The binder covered a patch of the target made of a short helical stretch, rich in leucine and alanine, and the loops beside it. Charged side chains bordered this largely nonpolar surface. The target was a MepB domain containing protein from Actinomycetes, and the binder was a 64-residue minibinder.

Target sequence: MPAKPGDPPAPVHDDLLAAKALLYGPLGLTCSQPVPEAESAEYGAHSFTLDGLAVRFRVAKTTPTKVGQFVTVWQRSEAGPIRPFDDGDPVDLFVVSSRDGAHFGQFVFPRDVLRERGIVSKGGVGGKRAFRVYPPWVTTASRQAERTQGWQVDWFLSVPEVGVLDVERARKLYHP

Starting binder: SEEERIKKRLAREIRRALRLAAAFRGAKPNLNTNFSDFTVDELRRLLKIAIRRLEYAIEEYKKQ

The two are predicted to dock like this:
């Protein structure tokens, strides 16, 4: 079906726009023009490259009854049903943006880390369509959430509005 | 051009907001961004973002 004449392009999500200005630009990362993913627009979904690495970008949401934030991480299969991302998909990094007031940053998850954690499927087996992230400012309420936060924060980068950007850590995260 | 002049004004305002936010947090601002690759609309949105974050910095300073 052809695109409708006059449809405006979906704007880049504010959190991604901020990341381009405050994080990717200062780090000298070459960021391609982000392409919105219409079916996951509720989660700010975009595809782009950072220094040639394929990125799938999402914005996590706070939900009313649970600690942490929720994010979907699925795609539409050619057969029609949604599915988890797979380790064979052409994706290098899953970037999950997280914000709560003054707190702002990104989880930069390599595909292999999410596969090891059961979020990205292996050979079409397993995987998840959504998961929770626990940024470092969140106080977890269960042992399972504490363990999950424990490994997730290893992949978290604060986007400083002020202060010194941790360039060494950032470059390691975006060039695993 | 008129567009280029608007972009330079918006970039200066964004940097000013980031500098003020840094001052309230006792930190050095990170101003190493080239704004020439952003559209006027994007720069207006970045200014609103920078101002909102300045407001957060002020609120946090007041709690100390």
């Amino acid at each position: 079906m052809p695109a409708k004449p006059g449809d405006p392009p979906a704007p880049v999500h504010d959190d991604l726009l901020a990341a381009k200005a405050l994080l990717y630009g200062p780090l000298g990362l070459t960021c391609s023009q982000p392409v919105p993913e219409a079916e996951s627009a509720e989660y700010g979904a975009h595809s782009f490259t950072l220094d040639g690495l394929a990125v799938r970008f999402r914005v996590a949401k706070t939900t009313p009854t649970k600690v942490g934030q929720f994010v979907t991480v699925w795609q539409r299969s050619e057969a029609g049903p949604i599915r988890p991302f797979d380790d064979g998909d052409p994706v290098d990094l899953f970037v999950v943006s997280s914000r709560d007031g003054a707190h702002f940053g990104q989880f930069v998850f390599p595909r292999d880390v999410l596969r090891e954690r059961g979020i990205v499927s292996k050979g079409g087996v397993g995987g998840k369509r959504a998961f929770r992230v626990y940024p470092p400012w969140v106080t977890t309420a269960s042992r399972q959430a504490e363990r999950t936060q424990g490994w997730q924060v290893d992949w978290f980068l604060s986007v400083p509005e002020v202060g010194v950007l941790d360039v060494e850590r950032a470059r390691k995260l975006y060039h695993p | 051009s008129e567009e280029e002049r608007i972009k330079k004004r918006l970039a200066r305002e964004i940097r000013r907001a980031l500098r003020l936010a840094a001052a309230f947090r006792g930190a050095k601002p990170n101003l190493n961004t080239n704004f020439s690759d952003f559209t006027v609309d994007e720069l207006r949105r970045l200014l609103k973002i920078a101002i909102r974050r300045l407001e957060y910095a002020i609120e946090e300073y007041k709690k100390q």

The binder's first helix lay against the target loop around Val162, while its connecting loop and second helix covered the target's Leu17 and Ala21. Each step mutated the working design, the best binder so far, and was judged against it. All structures and outcomes here were computed, with no binding measurements behind them.

## Step 1: positions 30 and 56

The binder's Asn30, in the loop beside target Pro26, was changed to Leu, and Tyr56, against target Gly101 and Ala102, to Val. The pair had a neutral influence on predicted binding and was not kept. Leu30 added target Leu165 to its contacts while Val56 lost Gly101, so a small gain may have offset a small loss.

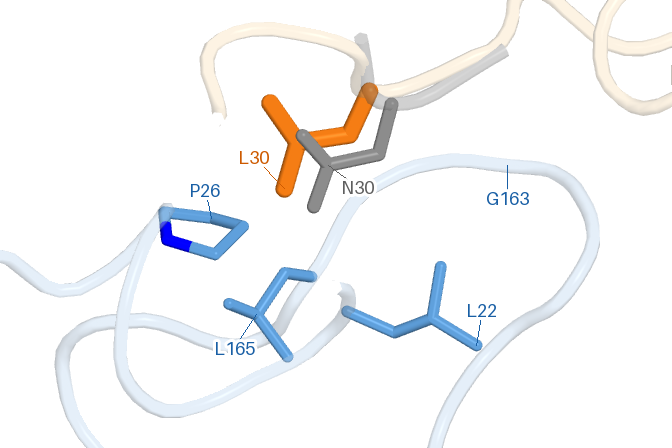
Asn30 to Leu near target Pro26 and Leu165, with the old side chain gray, the new one orange and target residues blue. Only one of the repeated predictions is pictured each time, with dashes for its possible hydrogen bonds; the description keeps to bonds found in a majority of the models.

## Step 2: position 27

The binder's Ala27, a loop residue resting on target Val162, was mutated to Val. Given this mutation, the binder was predicted to bind better, and it became the working design. Val27 itself held no consistent contact. Elsewhere, binder Arg53 gained a hydrogen bond to the backbone of target Pro160, and binder Lys28 lost its backbone bond to target Gly163. The branched side chain may have reshaped the loop, but the contacts gave no clear explanation.

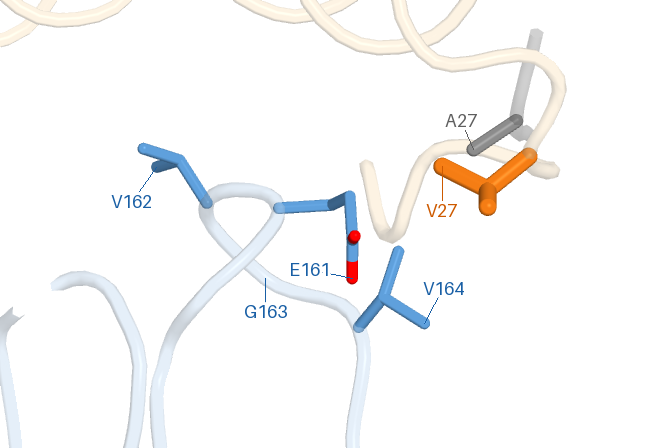
Ala27 to Val beside target Val162 and Gly163.

## Step 3: position 49

On the binder's second helix, Ile49 touched target Asp14 and Ala18 and was mutated to His. Predicted affinity stayed about level, and the working design was unchanged. His49 kept Ala18 and exchanged Asp14 for target Phe104, suggesting room for a ring here but little benefit from one.

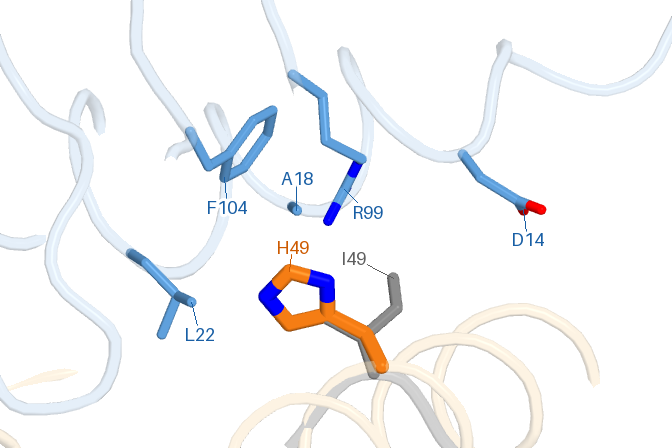
Ile49 to His among target Asp14, Ala18 and Phe104.

## Step 4: positions 27 and 49

The binder's Val27, which had no lasting partner, went to Glu, and Ile49, against target Asp14 and Ala18, went to Val. Together they greatly weakened predicted binding and were dropped. Glu27 met target Gly163, while Val49 only grazed Ala18. Thinner packing at position 49 or a new negative charge near target Glu161 could have been responsible.

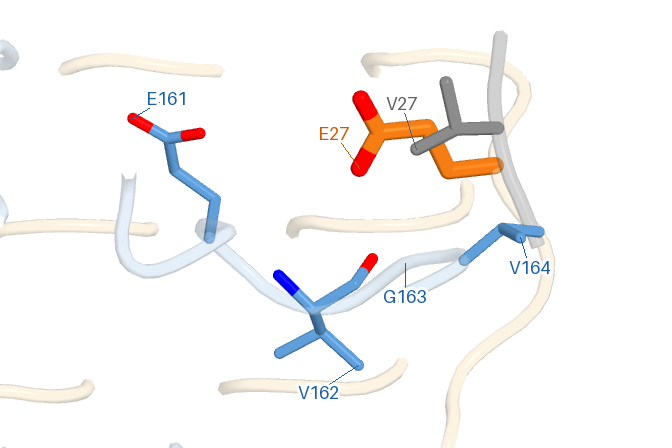
Val27 to Glu beside target Glu161, Val162 and Gly163.

## Step 5: positions 25 and 45

This step changed the binder's Arg25 to Lys and Arg45 to Gln. Arg25 had leaned on target Glu161. Arg45 had hydrogen-bonded to the backbone of target Val12, formed a salt bridge with Asp14 and touched Leu17. When introduced, the pair severely impaired modelled binding and was discarded. Lys25 moved to target Val162, and Gln45 kept the same partners, with a hydrogen bond replacing the salt bridge. Binder Arg52 gained a salt bridge to Asp14, but binder Arg53 and Tyr56 lost contacts. Neither mutation could be blamed individually.

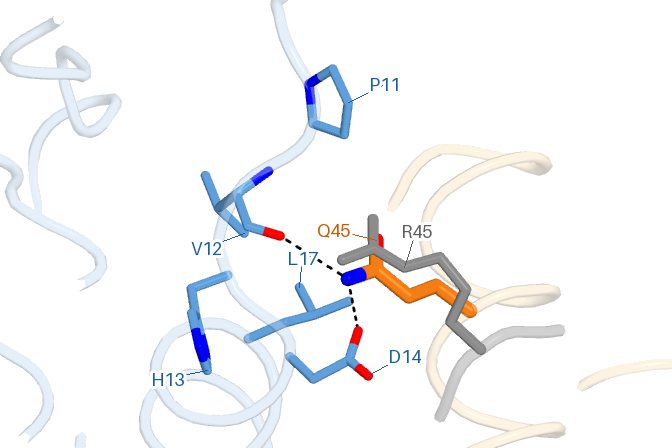
Arg45 to Gln near target Val12, Asp14 and Leu17.

## Step 6: positions 42 and 45

The binder's Glu42, against target Leu17, became Ala, and Arg45, bonded to target Val12 and Asp14, became Asn. These mutations strongly disfavored predicted binding and were not kept. The variant could not be placed reliably on the target. Both side chains were shorter, so they may have uncovered Leu17 and fallen short of the polar partners.

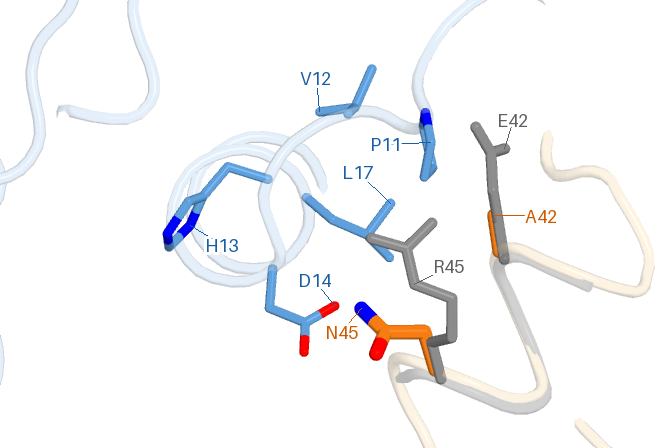
Arg45 to Asn and Glu42 to Ala, superimposed on the earlier pose near target Val12, Asp14 and Leu17.

## Step 7: positions 29 and 46

The binder's Pro29, which brushed target Val164, was changed to Ile, and Leu46, seated on target Leu17 and Ala21, to Phe. With both, the binder was expected to bind far worse, so the working design stood. No dependable pose emerged. A rigid ring may have crowded the target helix, although replacing the loop proline could also have mattered.

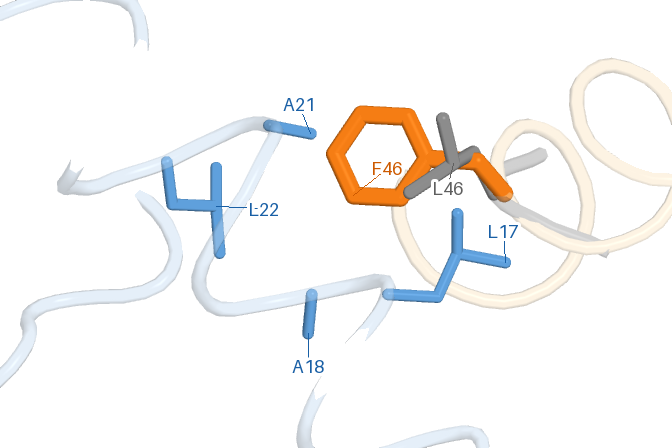
Leu46 to Phe facing target Leu17, Ala18 and Ala21.

## Step 8: position 45

The binder's Arg45, which spanned target Val12, Asp14 and Leu17, was mutated to Lys. Predicted affinity fell sharply, and the mutation was rejected. Lys45 still touched Leu17 but bonded to neither Val12 nor Asp14. Positive charge alone was apparently insufficient, probably because lysine's single amino group could not bridge these partners as arginine's broad tip had.

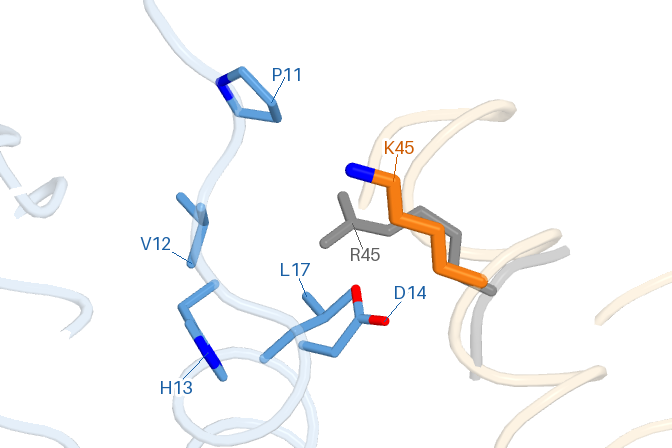
Arg45 to Lys near target Val12, Asp14 and Leu17.

## Step 9: position 42

The binder's Glu42, lying against target Leu17, was mutated to Gln. This left predicted binding essentially as it was, and Glu42 stayed. Gln42 made the same contact. The two side chains share a length and shape, so the negative charge appeared dispensable.

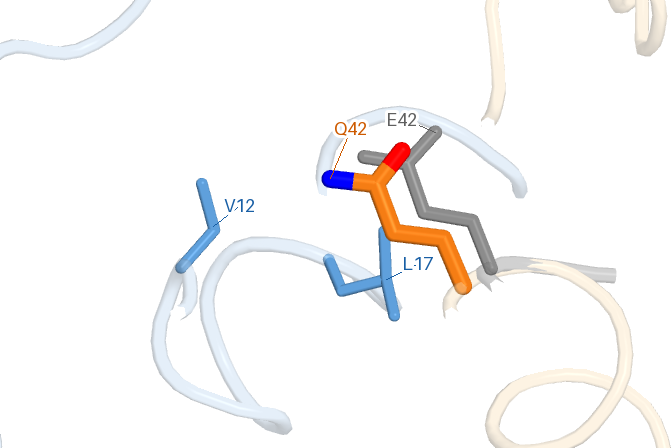
Glu42 to Gln beside target Val12 and Leu17.

## Step 10: position 53

The binder's Arg53 was mutated to Lys. From the second helix, the arginine had hydrogen-bonded to the backbone of target Val159 and Pro160, close to the like charge of target Arg99. The mutation impaired predicted binding and was set aside. Lys53 touched target Leu22 and lost the backbone bonds, so it probably carried an awkward positive charge without arginine's compensation.

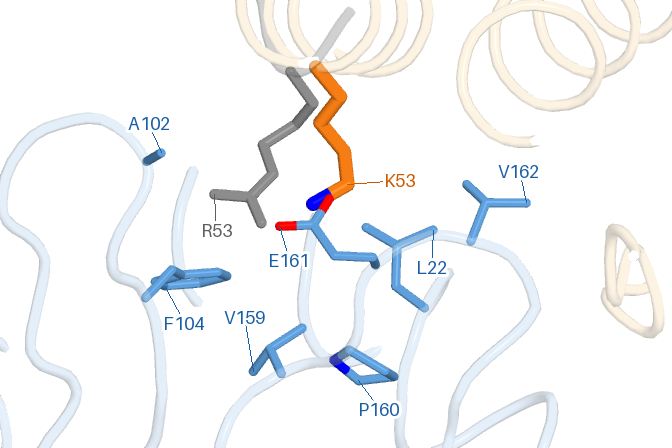
Arg53 to Lys among target Leu22, Val159 and Pro160.

## Step 11: position 53

The same binder residue, Arg53, bonded to the target backbone and near target Arg99, was mutated to Ile. This favored predicted binding, and Ile53 joined Val27 in the working design. It rested against target Glu161. Like lysine it gave up the hydrogen bonds, but it also removed the charge, which likely relieved repulsion and suited the nearby target Leu22 and Phe104.

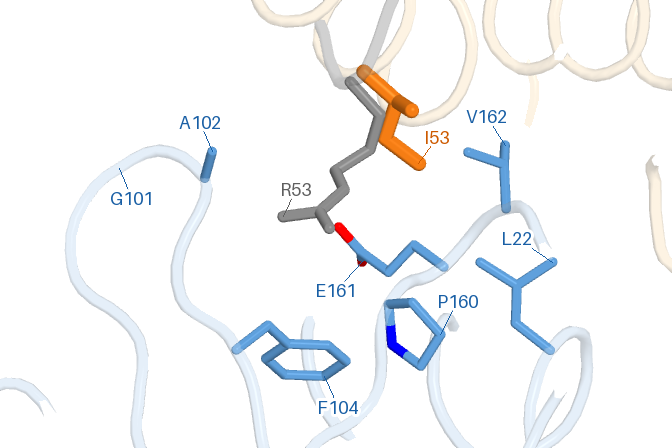
Arg53 to Ile among target Leu22, Phe104 and Glu161.

## Step 12: positions 18 and 46

The binder's Leu18, on the first helix against target Val162, went to Val, and Leu46, against target Leu17 and Ala21, went to Ala. So altered, the binder was predicted to bind much worse, and neither mutation was kept. Its placement was uncertain. Trimming both leucines plausibly removed nonpolar surface needed on each side of the interface.

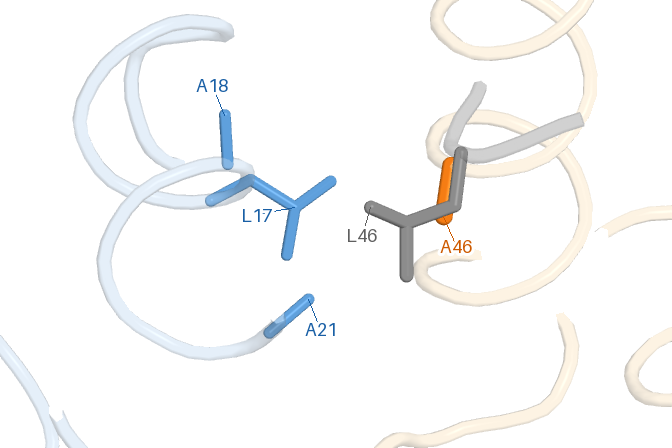
Leu46 to Ala facing target Leu17, Ala18 and Ala21.

## Step 13: position 42

The binder's Glu42, in contact with target Leu17, was mutated to Leu. Computed affinity dropped far below that of the working design, which was retained. No trustworthy pose was found. Although leucine might seem a natural partner for Leu17, this position may have needed a polar tip that could face water.

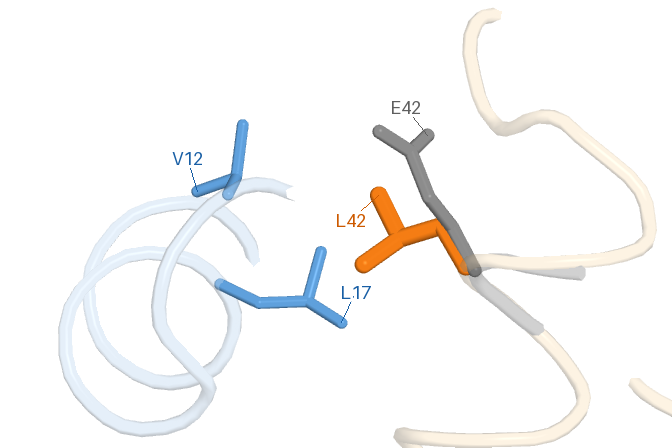
Glu42 to Leu, superimposed on the earlier pose beside target Val12 and Leu17.

## Step 14: position 42

Next the binder's Glu42, still against target Leu17, was mutated to Val. The predicted effect was a large weakening, and the mutation was dropped. Val42 touched Leu17, but binder Phe38 lost its contacts with target Leu17 and Lys20. Valine branches close to the backbone and is a poor helix former, so it may have disturbed the neighboring packing.

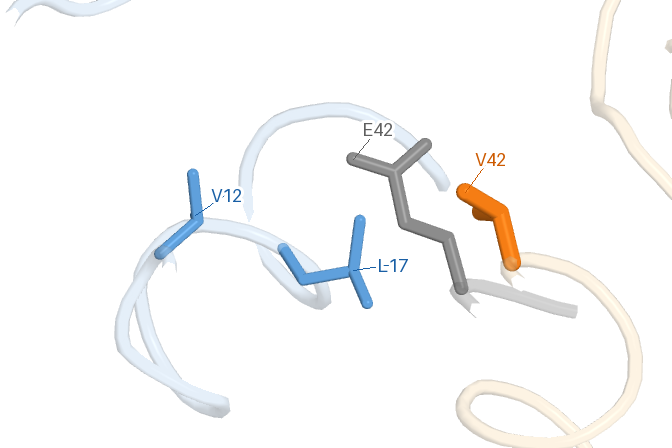
Glu42 to Val beside target Val12 and Leu17.

## Step 15: positions 28 and 42

The binder's Lys28, lightly touching target Gly163 and Val164, became Trp, and Glu42, against target Leu17, became Arg. The combination badly impaired predicted binding and was not adopted. The model gave no reliable arrangement of the complex. A bulky ring in the loop or a positive charge near target Lys20 could each have contributed.

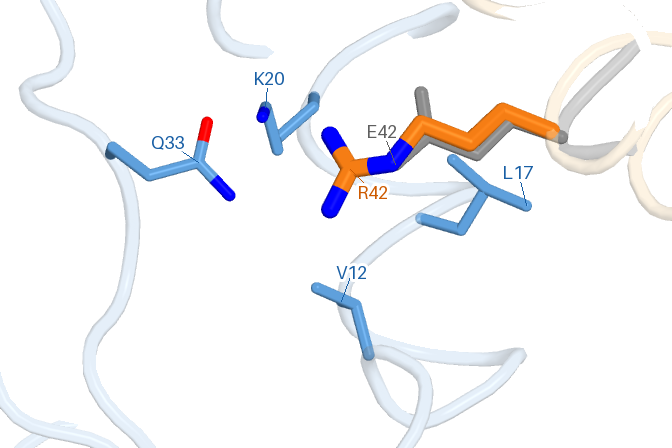
Glu42 to Arg, superimposed on the earlier pose near target Leu17 and Lys20.

## Step 16: positions 29 and 45

The binder's Pro29, by then without a regular target contact, was changed to Asn, and Arg45, engaging target Val12, Asp14 and Leu17, to Gln. The pair favored predicted binding, and both entered the working design. Asn29 stayed clear of the target, while Gln45 hydrogen-bonded to the Val12 backbone and to Asp14 and still touched Leu17. Binder Ala21 newly reached target Val162, and binder Ile49 reached target Leu17.

Gln45 had also appeared in step 5, with a different companion mutation and before Ile53. Its amide seemed able to replace arginine's bonding, but the gain could not be assigned to either mutation alone.

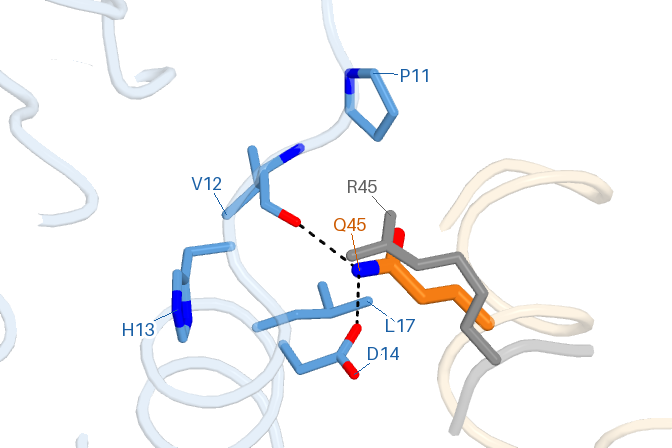
Arg45 to Gln near target Val12, Asp14 and Leu17.

## Step 17: positions 42 and 53

The binder's Glu42, against target Leu17, went to Tyr, and Ile53, against target Glu161, went back to Arg. With these, the binder was expected to bind far worse, and they were discarded. No pose was convincing. Arginine had already fared worse than isoleucine here, and the large ring at position 42 may have added to the cost.

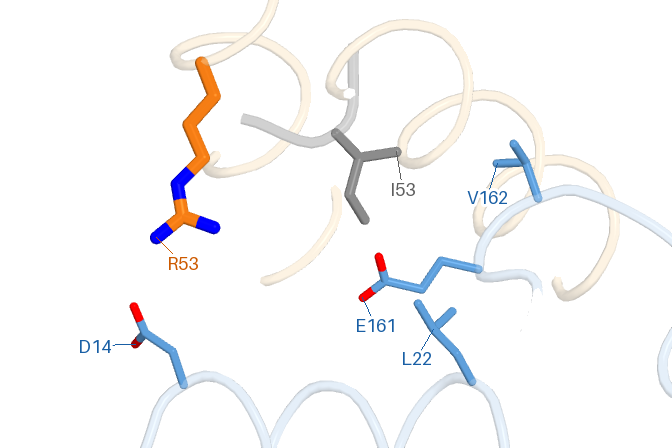
Ile53 to Arg, superimposed on the earlier pose near target Leu22 and Glu161.

## Step 18: position 46

The binder's Leu46, covering target Leu17 and Ala21, was mutated to Gln. Predicted affinity was greatly diminished, so Leu46 stayed. The binder adopted a different pose, with Gln46 hydrogen-bonded to the backbone of target Leu165. A polar amide was probably ill suited to the nonpolar patch that leucine had covered.

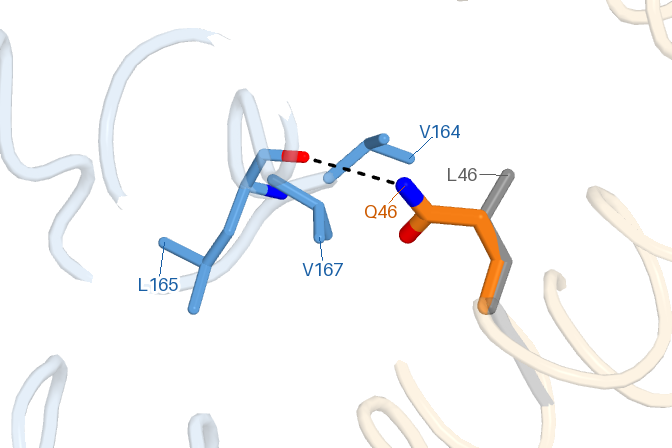
Leu46 to Gln near target Val164, Leu165 and Val167, with the earlier binder superimposed on the variant.

## Step 19: positions 18 and 46

The binder's Leu18, against target Val162, became Phe, and Leu46, against target Leu17 and Ala21, became Tyr. These mutations greatly weakened predicted binding and were not kept. Phe18 shifted to target Glu161, and Tyr46 added target Ala18. The binder's loop gained some contacts, but binder Thr33 lost its hydrogen bond to target Ala21, and binder Ala21 and Val27 left target Val162 and Gly163. The larger rings probably pushed the binder out of its close fit.

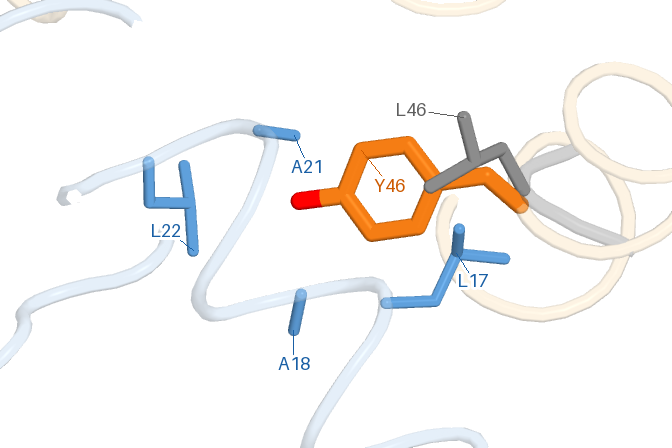
Leu46 to Tyr facing target Leu17, Ala18 and Ala21.

## The final design

The best design came from step 16 and carried Ala27 to Val, Pro29 to Asn, Arg45 to Gln and Arg53 to Ile. It was predicted to bind far better than the starting binder, with a confidently modelled interface.

Final binder: SEEERIKKRLAREIRRALRLAAAFRGVKNNLNTNFSDFTVDELRQLLKIAIRILEYAIEEYKKQ

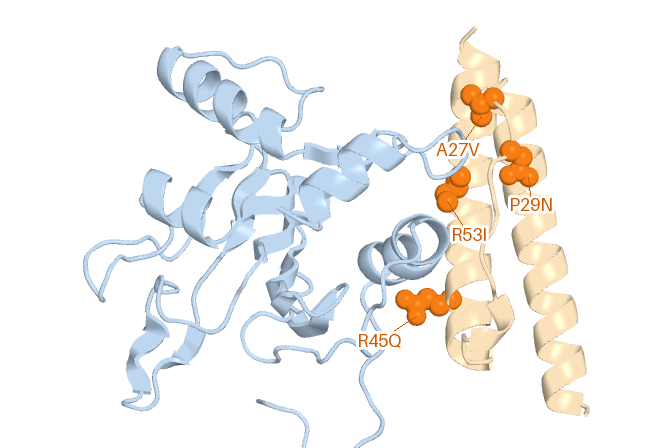
The final complex, with the target pale blue, the binder pale orange and side chains that differ from the start as orange spheres.

## What the target wanted

The predictions favored close nonpolar packing at two sites. Target Leu17 and Ala21 were covered by binder Phe38 and Leu46, with binder Ile49 also on Leu17 and binder Thr33 bonded to the Ala21 backbone. Target Val162 was surrounded by the binder's Leu18, Ala21, Ala22, Arg25 and Val27. Every replacement of Leu46 fared much worse, though only Gln was tested alone.

Around this core, the models favored Arg or Gln at binder position 45, able to bond to both target Val12 and Asp14. At position 42 they accepted Glu or Gln, slender side chains with polar tips. At position 53, near target Arg99, they preferred uncharged Ile, and at position 27 they preferred Val to Ala.

The predictions argued against Lys at binder position 45, positive charge at 53 and Leu or Val at 42. They also cautioned against polarity at 46 and, on evidence from paired mutations only, against shrinking or enlarging the leucines at 18 and 46.